# Swapping side chains on a nanobody against gamma-glutamylcyclotransferase

The target is gamma-glutamylcyclotransferase from an unclassified Erythrobacter.

Target sequence (possibly a single domain): MRLFLYGVLLGDIAQGAARRLADKIDDGFPAVATGRLYVVEDAEGPFPAFVPDPAAGPVRGMVHEVEPQVMATIDIFERAGEDYDRRSIPLYAPDGTAIPAGAYCWRGPVEGLERIEHGDFARWLDESGRRPYGA

Starting nanobody, numbered sequentially along the chain: QVQLQESGGGLVQAGGSLRLSCAASGTITNSNIAGWYRQAPGKEREFVATIITPDVIVYADSVKGRFTISRDNAKNTVYLQMNSLKPEDTAVYYCAVEDISNLFPEYWGQGTQVTVSS

All structures here are computed, and the binding outcomes are predictions drawn from them, not measurements.

## I100F

The first swap puts phenylalanine in place of Ile100 in the binder's CDR3 loop. The starting design has no reliable pose on the target, so there are no isoleucine contacts to describe.

Per the model, I100F probably boosts affinity. Phe100 settles against the target's Ala31, Val32, Ala93 and Pro94, a nonpolar patch that likely suits a broad, flat ring. This mutant becomes the running best.

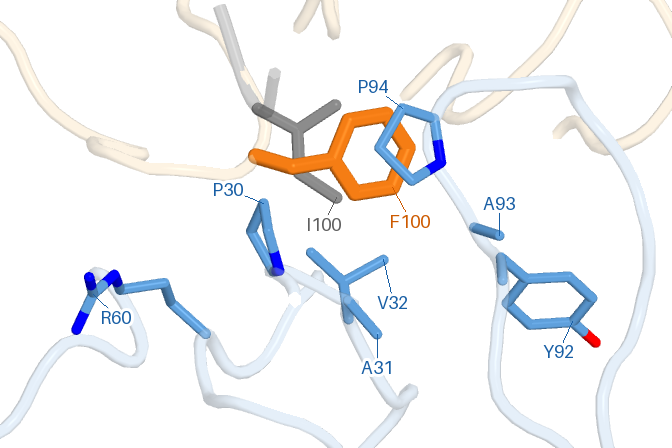
I100F, with the old side chain in gray, the new one in orange and target residues, including Ala31, Val32, Ala93 and Pro94, in blue. Dashes in these pictures mark polar contacts in a single prediction; the description keeps to bonds found in a majority of the models.

## F100M

Methionine replaces the ring that rests on that patch.

The F100M variant looks like a worse binder in the prediction, and it has no dependable pose. Methionine is hydrophobic but flexible, so greasiness alone may not be enough here. Phe100 stays.

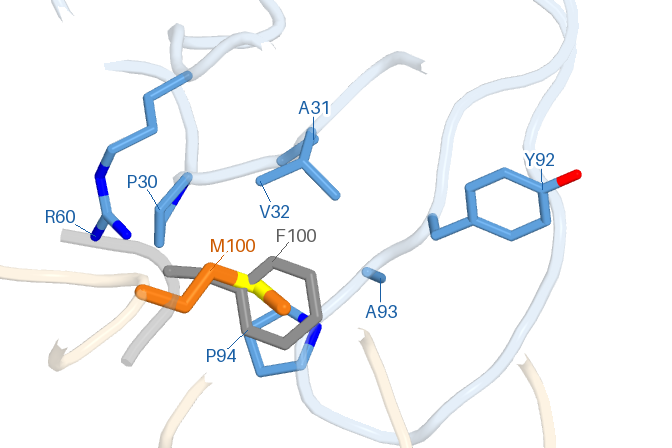
F100M beside the target's Ala31, Val32, Ala93 and Pro94.

## F100H/P105Q

Histidine takes over from Phe100 on the patch, and glutamine replaces CDR3's Pro105, which has no consistent contact with the target.

F100H/P105Q is predicted to weaken binding sharply, leaving the binder's position uncertain. Histidine's smaller, polar ring may suit the patch poorly, or losing proline may loosen the loop. Neither swap is kept.

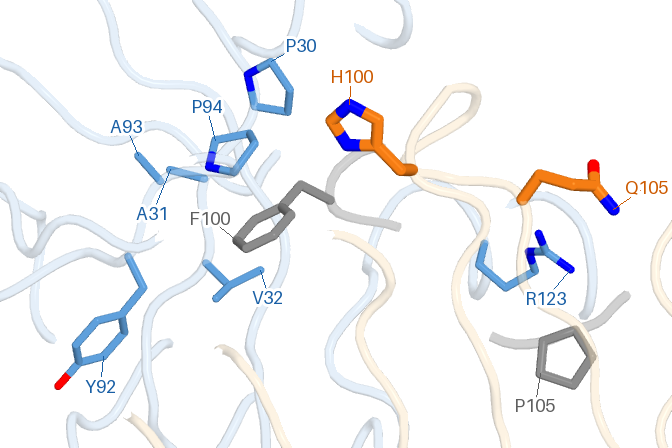
F100H/P105Q laid onto the earlier design's pose, near the target's Val32, Pro94 and Arg123.

## F100Q/E106Q

Glutamine replaces both Phe100 and Glu106, a CDR3 residue that only grazes the target's Arg123.

With F100Q/E106Q, the modeled binder holds the target far less firmly and finds no clear pose. A polar amide seems a poor match for the nonpolar patch, though the lost charge at 106 could also matter. The running best stands.

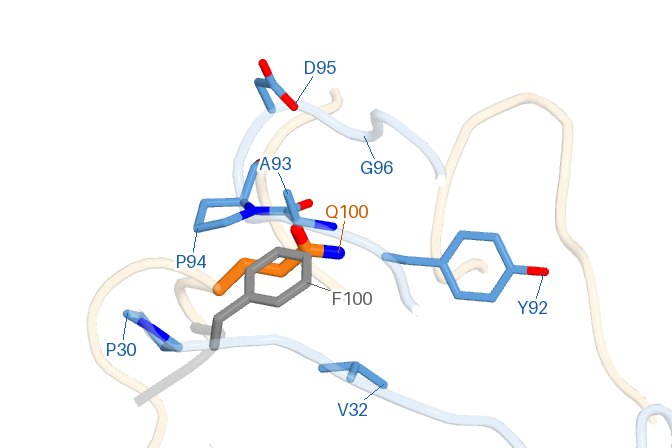
F100Q near the target's Val32, Tyr92, Ala93 and Pro94.

## S31L/L103R

The binder's Ser31, in CDR1, brushes the target's Pro94, while Leu103, in CDR3, lightly touches Arg60 and Asp120. They become leucine and arginine.

Per the model, S31L/L103R probably lowers affinity a great deal. No trustworthy pose remains to explain the drop or pin it on either swap, and the pair is dropped.

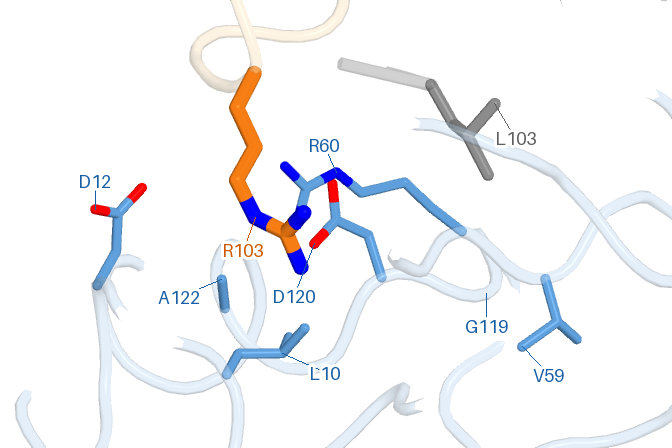
L103R laid onto the earlier design's pose, near the target's Asp12, Arg60 and Asp120.

## F100Y/P105T

This mutant adds a hydroxyl to the ring on the nonpolar patch and turns Pro105, still without a steady partner, into threonine.

The F100Y/P105T variant looks like a much worse binder computationally, with no settled pose. Tyrosine preserves the ring, which casts some suspicion on the loss of proline's backbone restraint, but the pair cannot separate the two. Both are set aside.

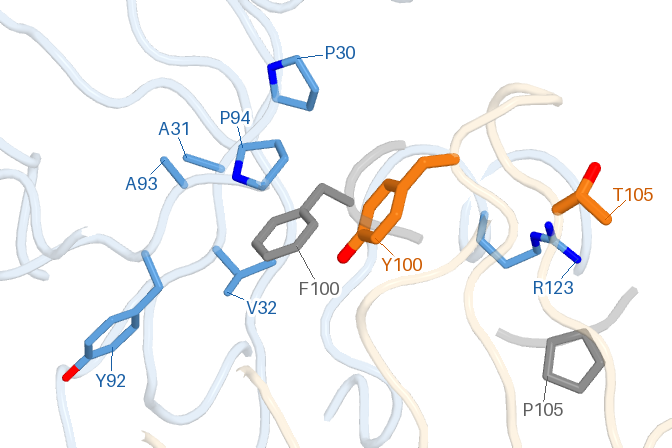
F100Y/P105T laid onto the earlier design's pose, near the target's Val32, Tyr92, Pro94 and Arg123.

## L103R/F104Y

Arginine again replaces Leu103, at the edge of the target's Arg60 and Asp120. Next door, tyrosine replaces Phe104, which just reaches the target's Arg123.

L103R/F104Y is predicted to strengthen binding greatly. Arg103 forms a salt bridge with the target's Asp12, lies against Arg60, Asp120, Ala122 and Arg123, and makes a backbone hydrogen bond with Arg123. Tyr104 rests on Arg123 and hydrogen-bonds to Asp126. Elsewhere, the binder's Glu98 gains a salt bridge to Arg123, and Phe100 a backbone hydrogen bond to Arg60.

Polar side chains plausibly suit this charged surface better than purely hydrophobic ones. Since L103R fared badly alongside S31L, its value may depend on its company, and neither swap earns sole credit. Both enter the running best.

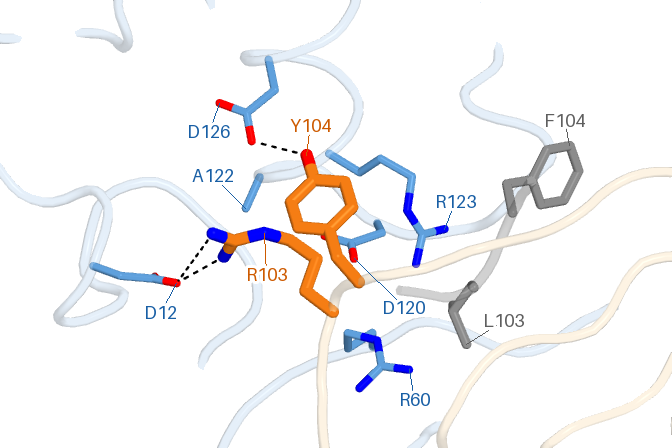
L103R/F104Y, with the old binder laid onto the new pose, near the target's Asp12, Arg60, Asp120, Arg123 and Asp126.

## F100A/Y104F

Alanine removes Phe100's ring from the patch, and Tyr104 gives up the hydroxyl that bonds to the target's Asp126.

With F100A/Y104F, the binder is expected to hold the target far less firmly, and its pose is no longer well defined. The lost packing, the lost hydrogen bond or both could be responsible. Phe100 and Tyr104 remain.

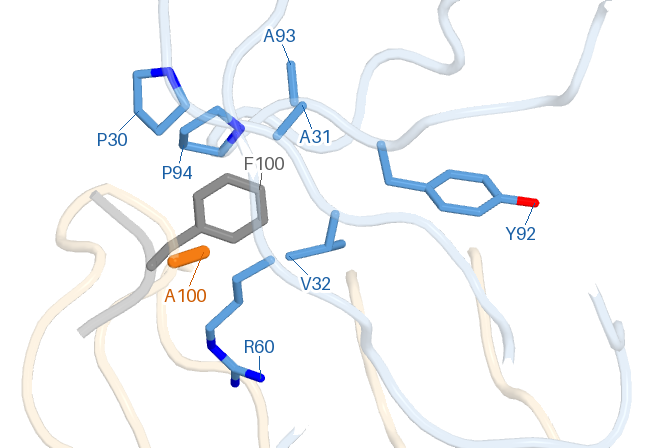
F100A beside the target's Ala31, Val32, Ala93 and Pro94.

## S101N/E106Y

Ser101 in CDR3 skims the target's Pro30, Arg60 and Pro94. Glu106 now lies against Arg123 and forms a salt bridge with it, but also sits near the target's like-charged Glu127. They become asparagine and tyrosine.

Per the model, S101N/E106Y probably boosts affinity. Asn101 keeps the same faint contacts, Tyr106 lies against His118 and Arg123, and Phe100 extends its packing to Pro30. Relieving the repulsion from Glu127 may outweigh the lost salt bridge, although asparagine could contribute too. This is the new running best.

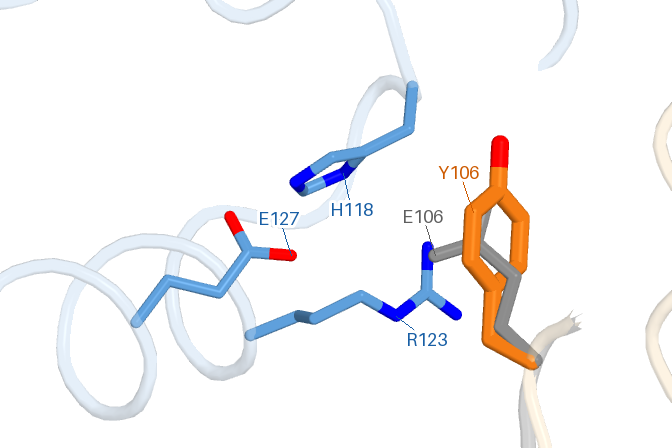
E106Y with the target's His118, Arg123 and Glu127.

## D55V/V56L

In CDR2, Asp55 grazes the target's Asp95, and Val56 sits against Tyr92 and Gly96. Valine and leucine take their places.

The D55V/V56L variant looks like a worse binder in the model. Val55 makes only glancing contact with Asp95 and Gly96, while Leu56 keeps Tyr92 but loses Gly96. Phe100 also slips off Pro30, hinting that the new shapes disturb the fit. Neither swap is carried forward.

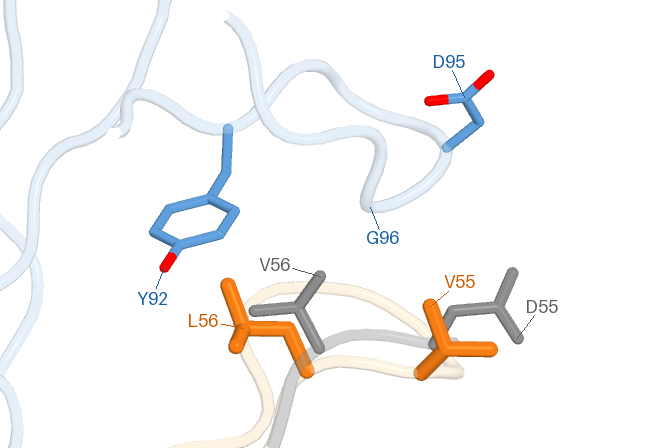
D55V/V56L with the target's Tyr92, Asp95 and Gly96.

## E98R/Y106E

Glu98 in CDR3 forms salt bridges with the target's Arg60 and Arg123, and Tyr106 leans on His118 and Arg123. This mutant reverses the charge at 98 and restores glutamate at 106.

E98R/Y106E is predicted to weaken binding severely. Arg98 hydrogen-bonds to the backbone of His118 but brings positive charge close to Arg60. Glu106 regains its salt bridge to Arg123 while losing His118, and the binder's Arg103 comes off Arg60. Trading attraction for repulsion at 98 is a likely cause, though it is not tested alone. The running best is unchanged.

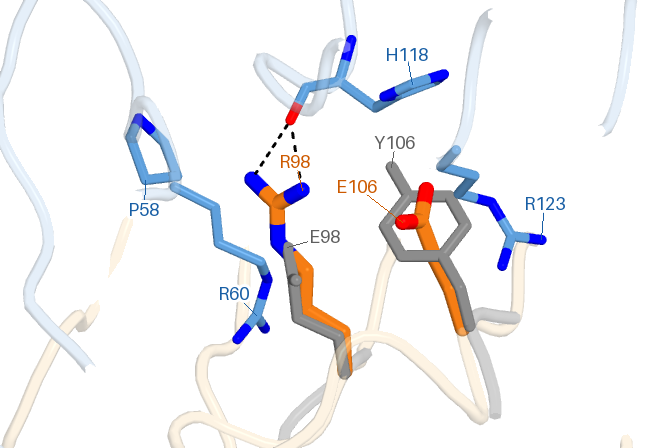
E98R/Y106E with the target's Arg60, His118 and Arg123.

## Y106S

Serine alone replaces the tyrosine lying on the target's His118 and Arg123.

With Y106S, the modeled binder holds the target about as firmly. Ser106 loses His118 but still touches Arg123 and hydrogen-bonds to it, while the binder's Glu98 ends up near the target's like-charged Asp120. The ring seems dispensable, consistent with the idea that being neutral matters more here than being large. With no gain, Tyr106 stays.

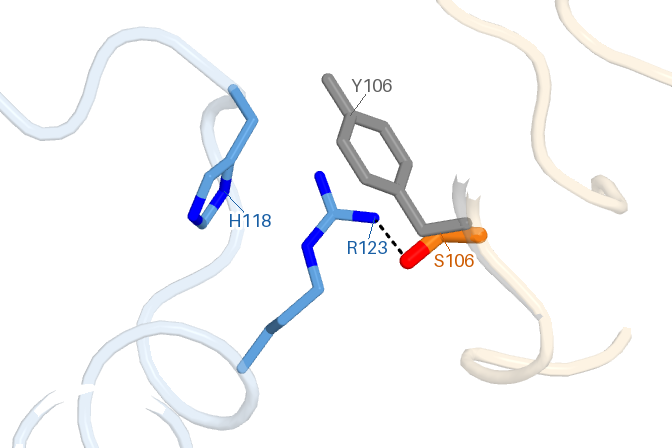
Y106S with the target's His118 and Arg123.

## Y59L/E98D

Leucine replaces CDR2's Tyr59, which brushes the target's Ala55. Aspartate shortens Glu98, the partner of Arg60 and Arg123, without changing its charge.

Per the model, Y59L/E98D probably lowers affinity substantially. Leu59 keeps the slight contact with Ala55. Asp98 still pairs with Arg60, but loses Arg123 and sits near the target's negative Asp120. Reach may matter as much as charge at 98, though Y59L could share the blame. Both swaps are discarded.

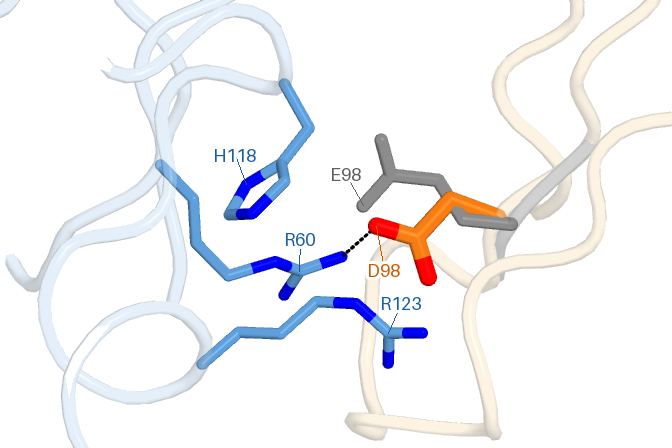
E98D with the target's Arg60, His118 and Arg123.

## N101P/R103F

Proline replaces Asn101, which skims the target's Pro30, Arg60 and Pro94. Phenylalanine replaces Arg103, which now forms salt bridges with Asp12 and Asp120 and runs along Arg60, Ala122 and Arg123.

The N101P/R103F variant looks like a far worse binder in the prediction. Pro101 meets Pro94, and Phe103 shifts to Pro30, Val32 and Arg60, leaving the aspartates behind. The losses spread along CDR3: Glu98 lets go of Arg123, Asp99 loses its backbone hydrogen bond to Arg60, and Phe100 leaves Pro30. The missing charge, a backbone constrained by proline, or both may rearrange the loop. The running best stands.

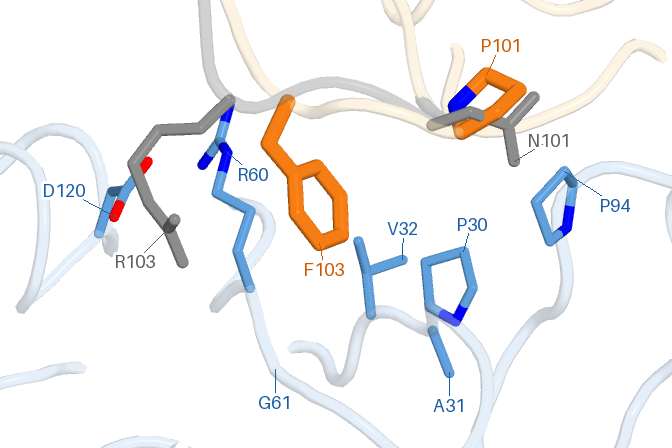
N101P/R103F with the target's Pro30, Val32, Arg60, Pro94 and Asp120.

## F100Y

Tyrosine is tried by itself at 100, where phenylalanine covers the target's Pro30, Ala31, Val32, Ala93 and Pro94 and makes a backbone hydrogen bond with Arg60.

F100Y is predicted to leave binding about as it is. Tyr100 keeps all those contacts and adds a hydrogen bond to the backbone of the target's Tyr92, which may merely repay the cost of taking the hydroxyl out of water. This points toward P105T as the trouble in F100Y/P105T, though that mutant had a different background. Phe100 is retained.

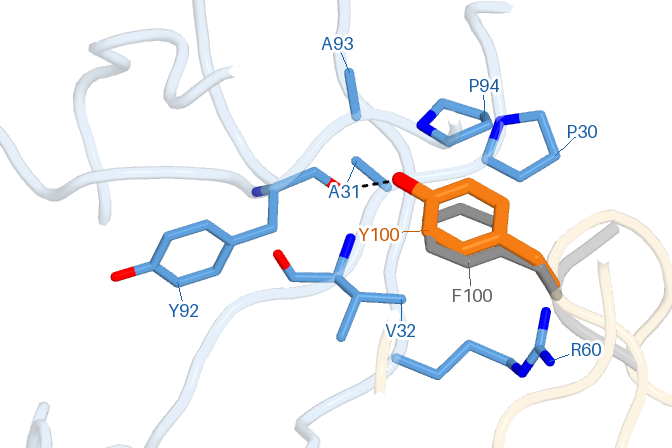
F100Y with the target's Pro30, Val32, Arg60, Tyr92 and Pro94.

## F100I/Y106E

Two starting residues return: isoleucine for the ring on the nonpolar patch, and glutamate for the tyrosine on the target's His118 and Arg123.

With F100I/Y106E, the binder is expected to hold the target much less firmly. Ile100 keeps Pro30, Pro94 and the backbone bond to Arg60, but misses Ala31, Val32 and Ala93. Glu106 pairs with Arg123 and loses His118. The binder's Ile52 leaves Val32, its Ile33 moves onto Val32 and Pro58, and its Arg103 comes close to the like-charged Arg60. Poorer coverage of the patch would fit the first mutant's result, though glutamate may add to the loss. Neither reversion is kept.

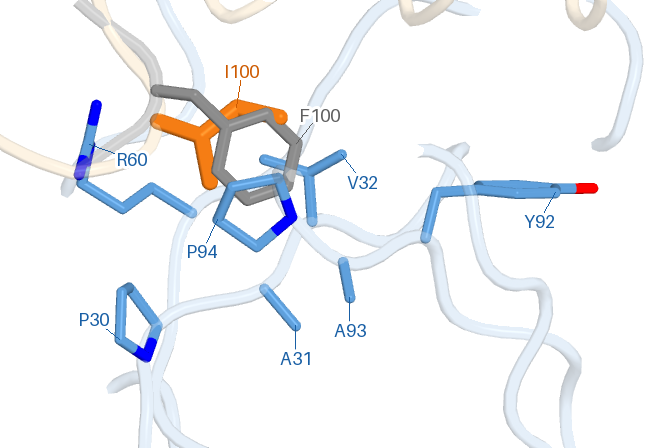
F100I with the target's Pro30, Ala31, Val32, Ala93 and Pro94.

## What this target wants

The best design overall is I100F/S101N/L103R/F104Y/E106Y, with a confidently modeled interface and far better predicted binding than the start.

Final sequence: QVQLQESGGGLVQAGGSLRLSCAASGTITNSNIAGWYRQAPGKEREFVATIITPDVIVYADSVKGRFTISRDNAKNTVYLQMNSLKPEDTAVYYCAVEDFNNRYPYYWGQGTQVTVSS

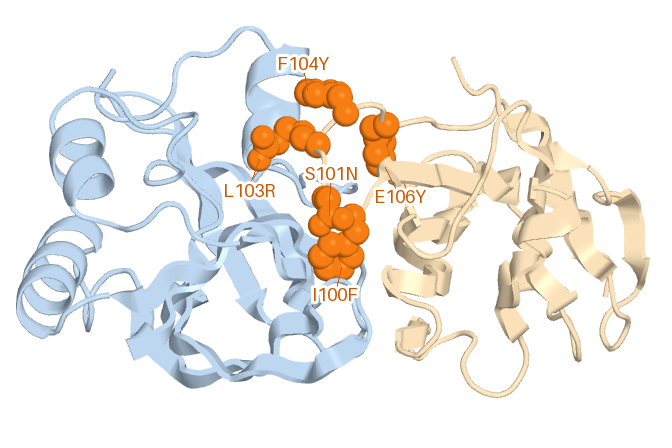
The final complex, with the target in pale blue, the binder in pale orange and side chains that differ from the start as orange spheres.

The predictions favor an interface led by CDR3. Position 100 wants a phenylalanine or tyrosine ring over the target's Pro30, Ala31, Val32, Ala93 and Pro94. Position 98 appears to need an acid long enough to reach both Arg60 and Arg123. Arg103 and Tyr104 are favored as a pair, meeting the target's Asp12, Asp120 and Asp126 while packing along Arg123. At 106, neutral tyrosine and serine do about equally well.

Backbone hydrogen bonds tie the binder's Asp99, Phe100 and Asn102 to the target's Arg60, so loop shape probably matters too. Outside CDR3, the binder's Phe47, Thr50, Ile52, Thr53, Val56 and Val58 add packing around the target's Val32, Ala55 to Pro58, Tyr92 and Gly96.

The predictions disfavor small or nonaromatic side chains at 100. More tentatively, because these swaps came in pairs, they argue against a shorter or positive residue at 98, proline at 101, a hydrophobic residue at 103, replacing Pro105, glutamate at 106, and D55V/V56L in CDR2.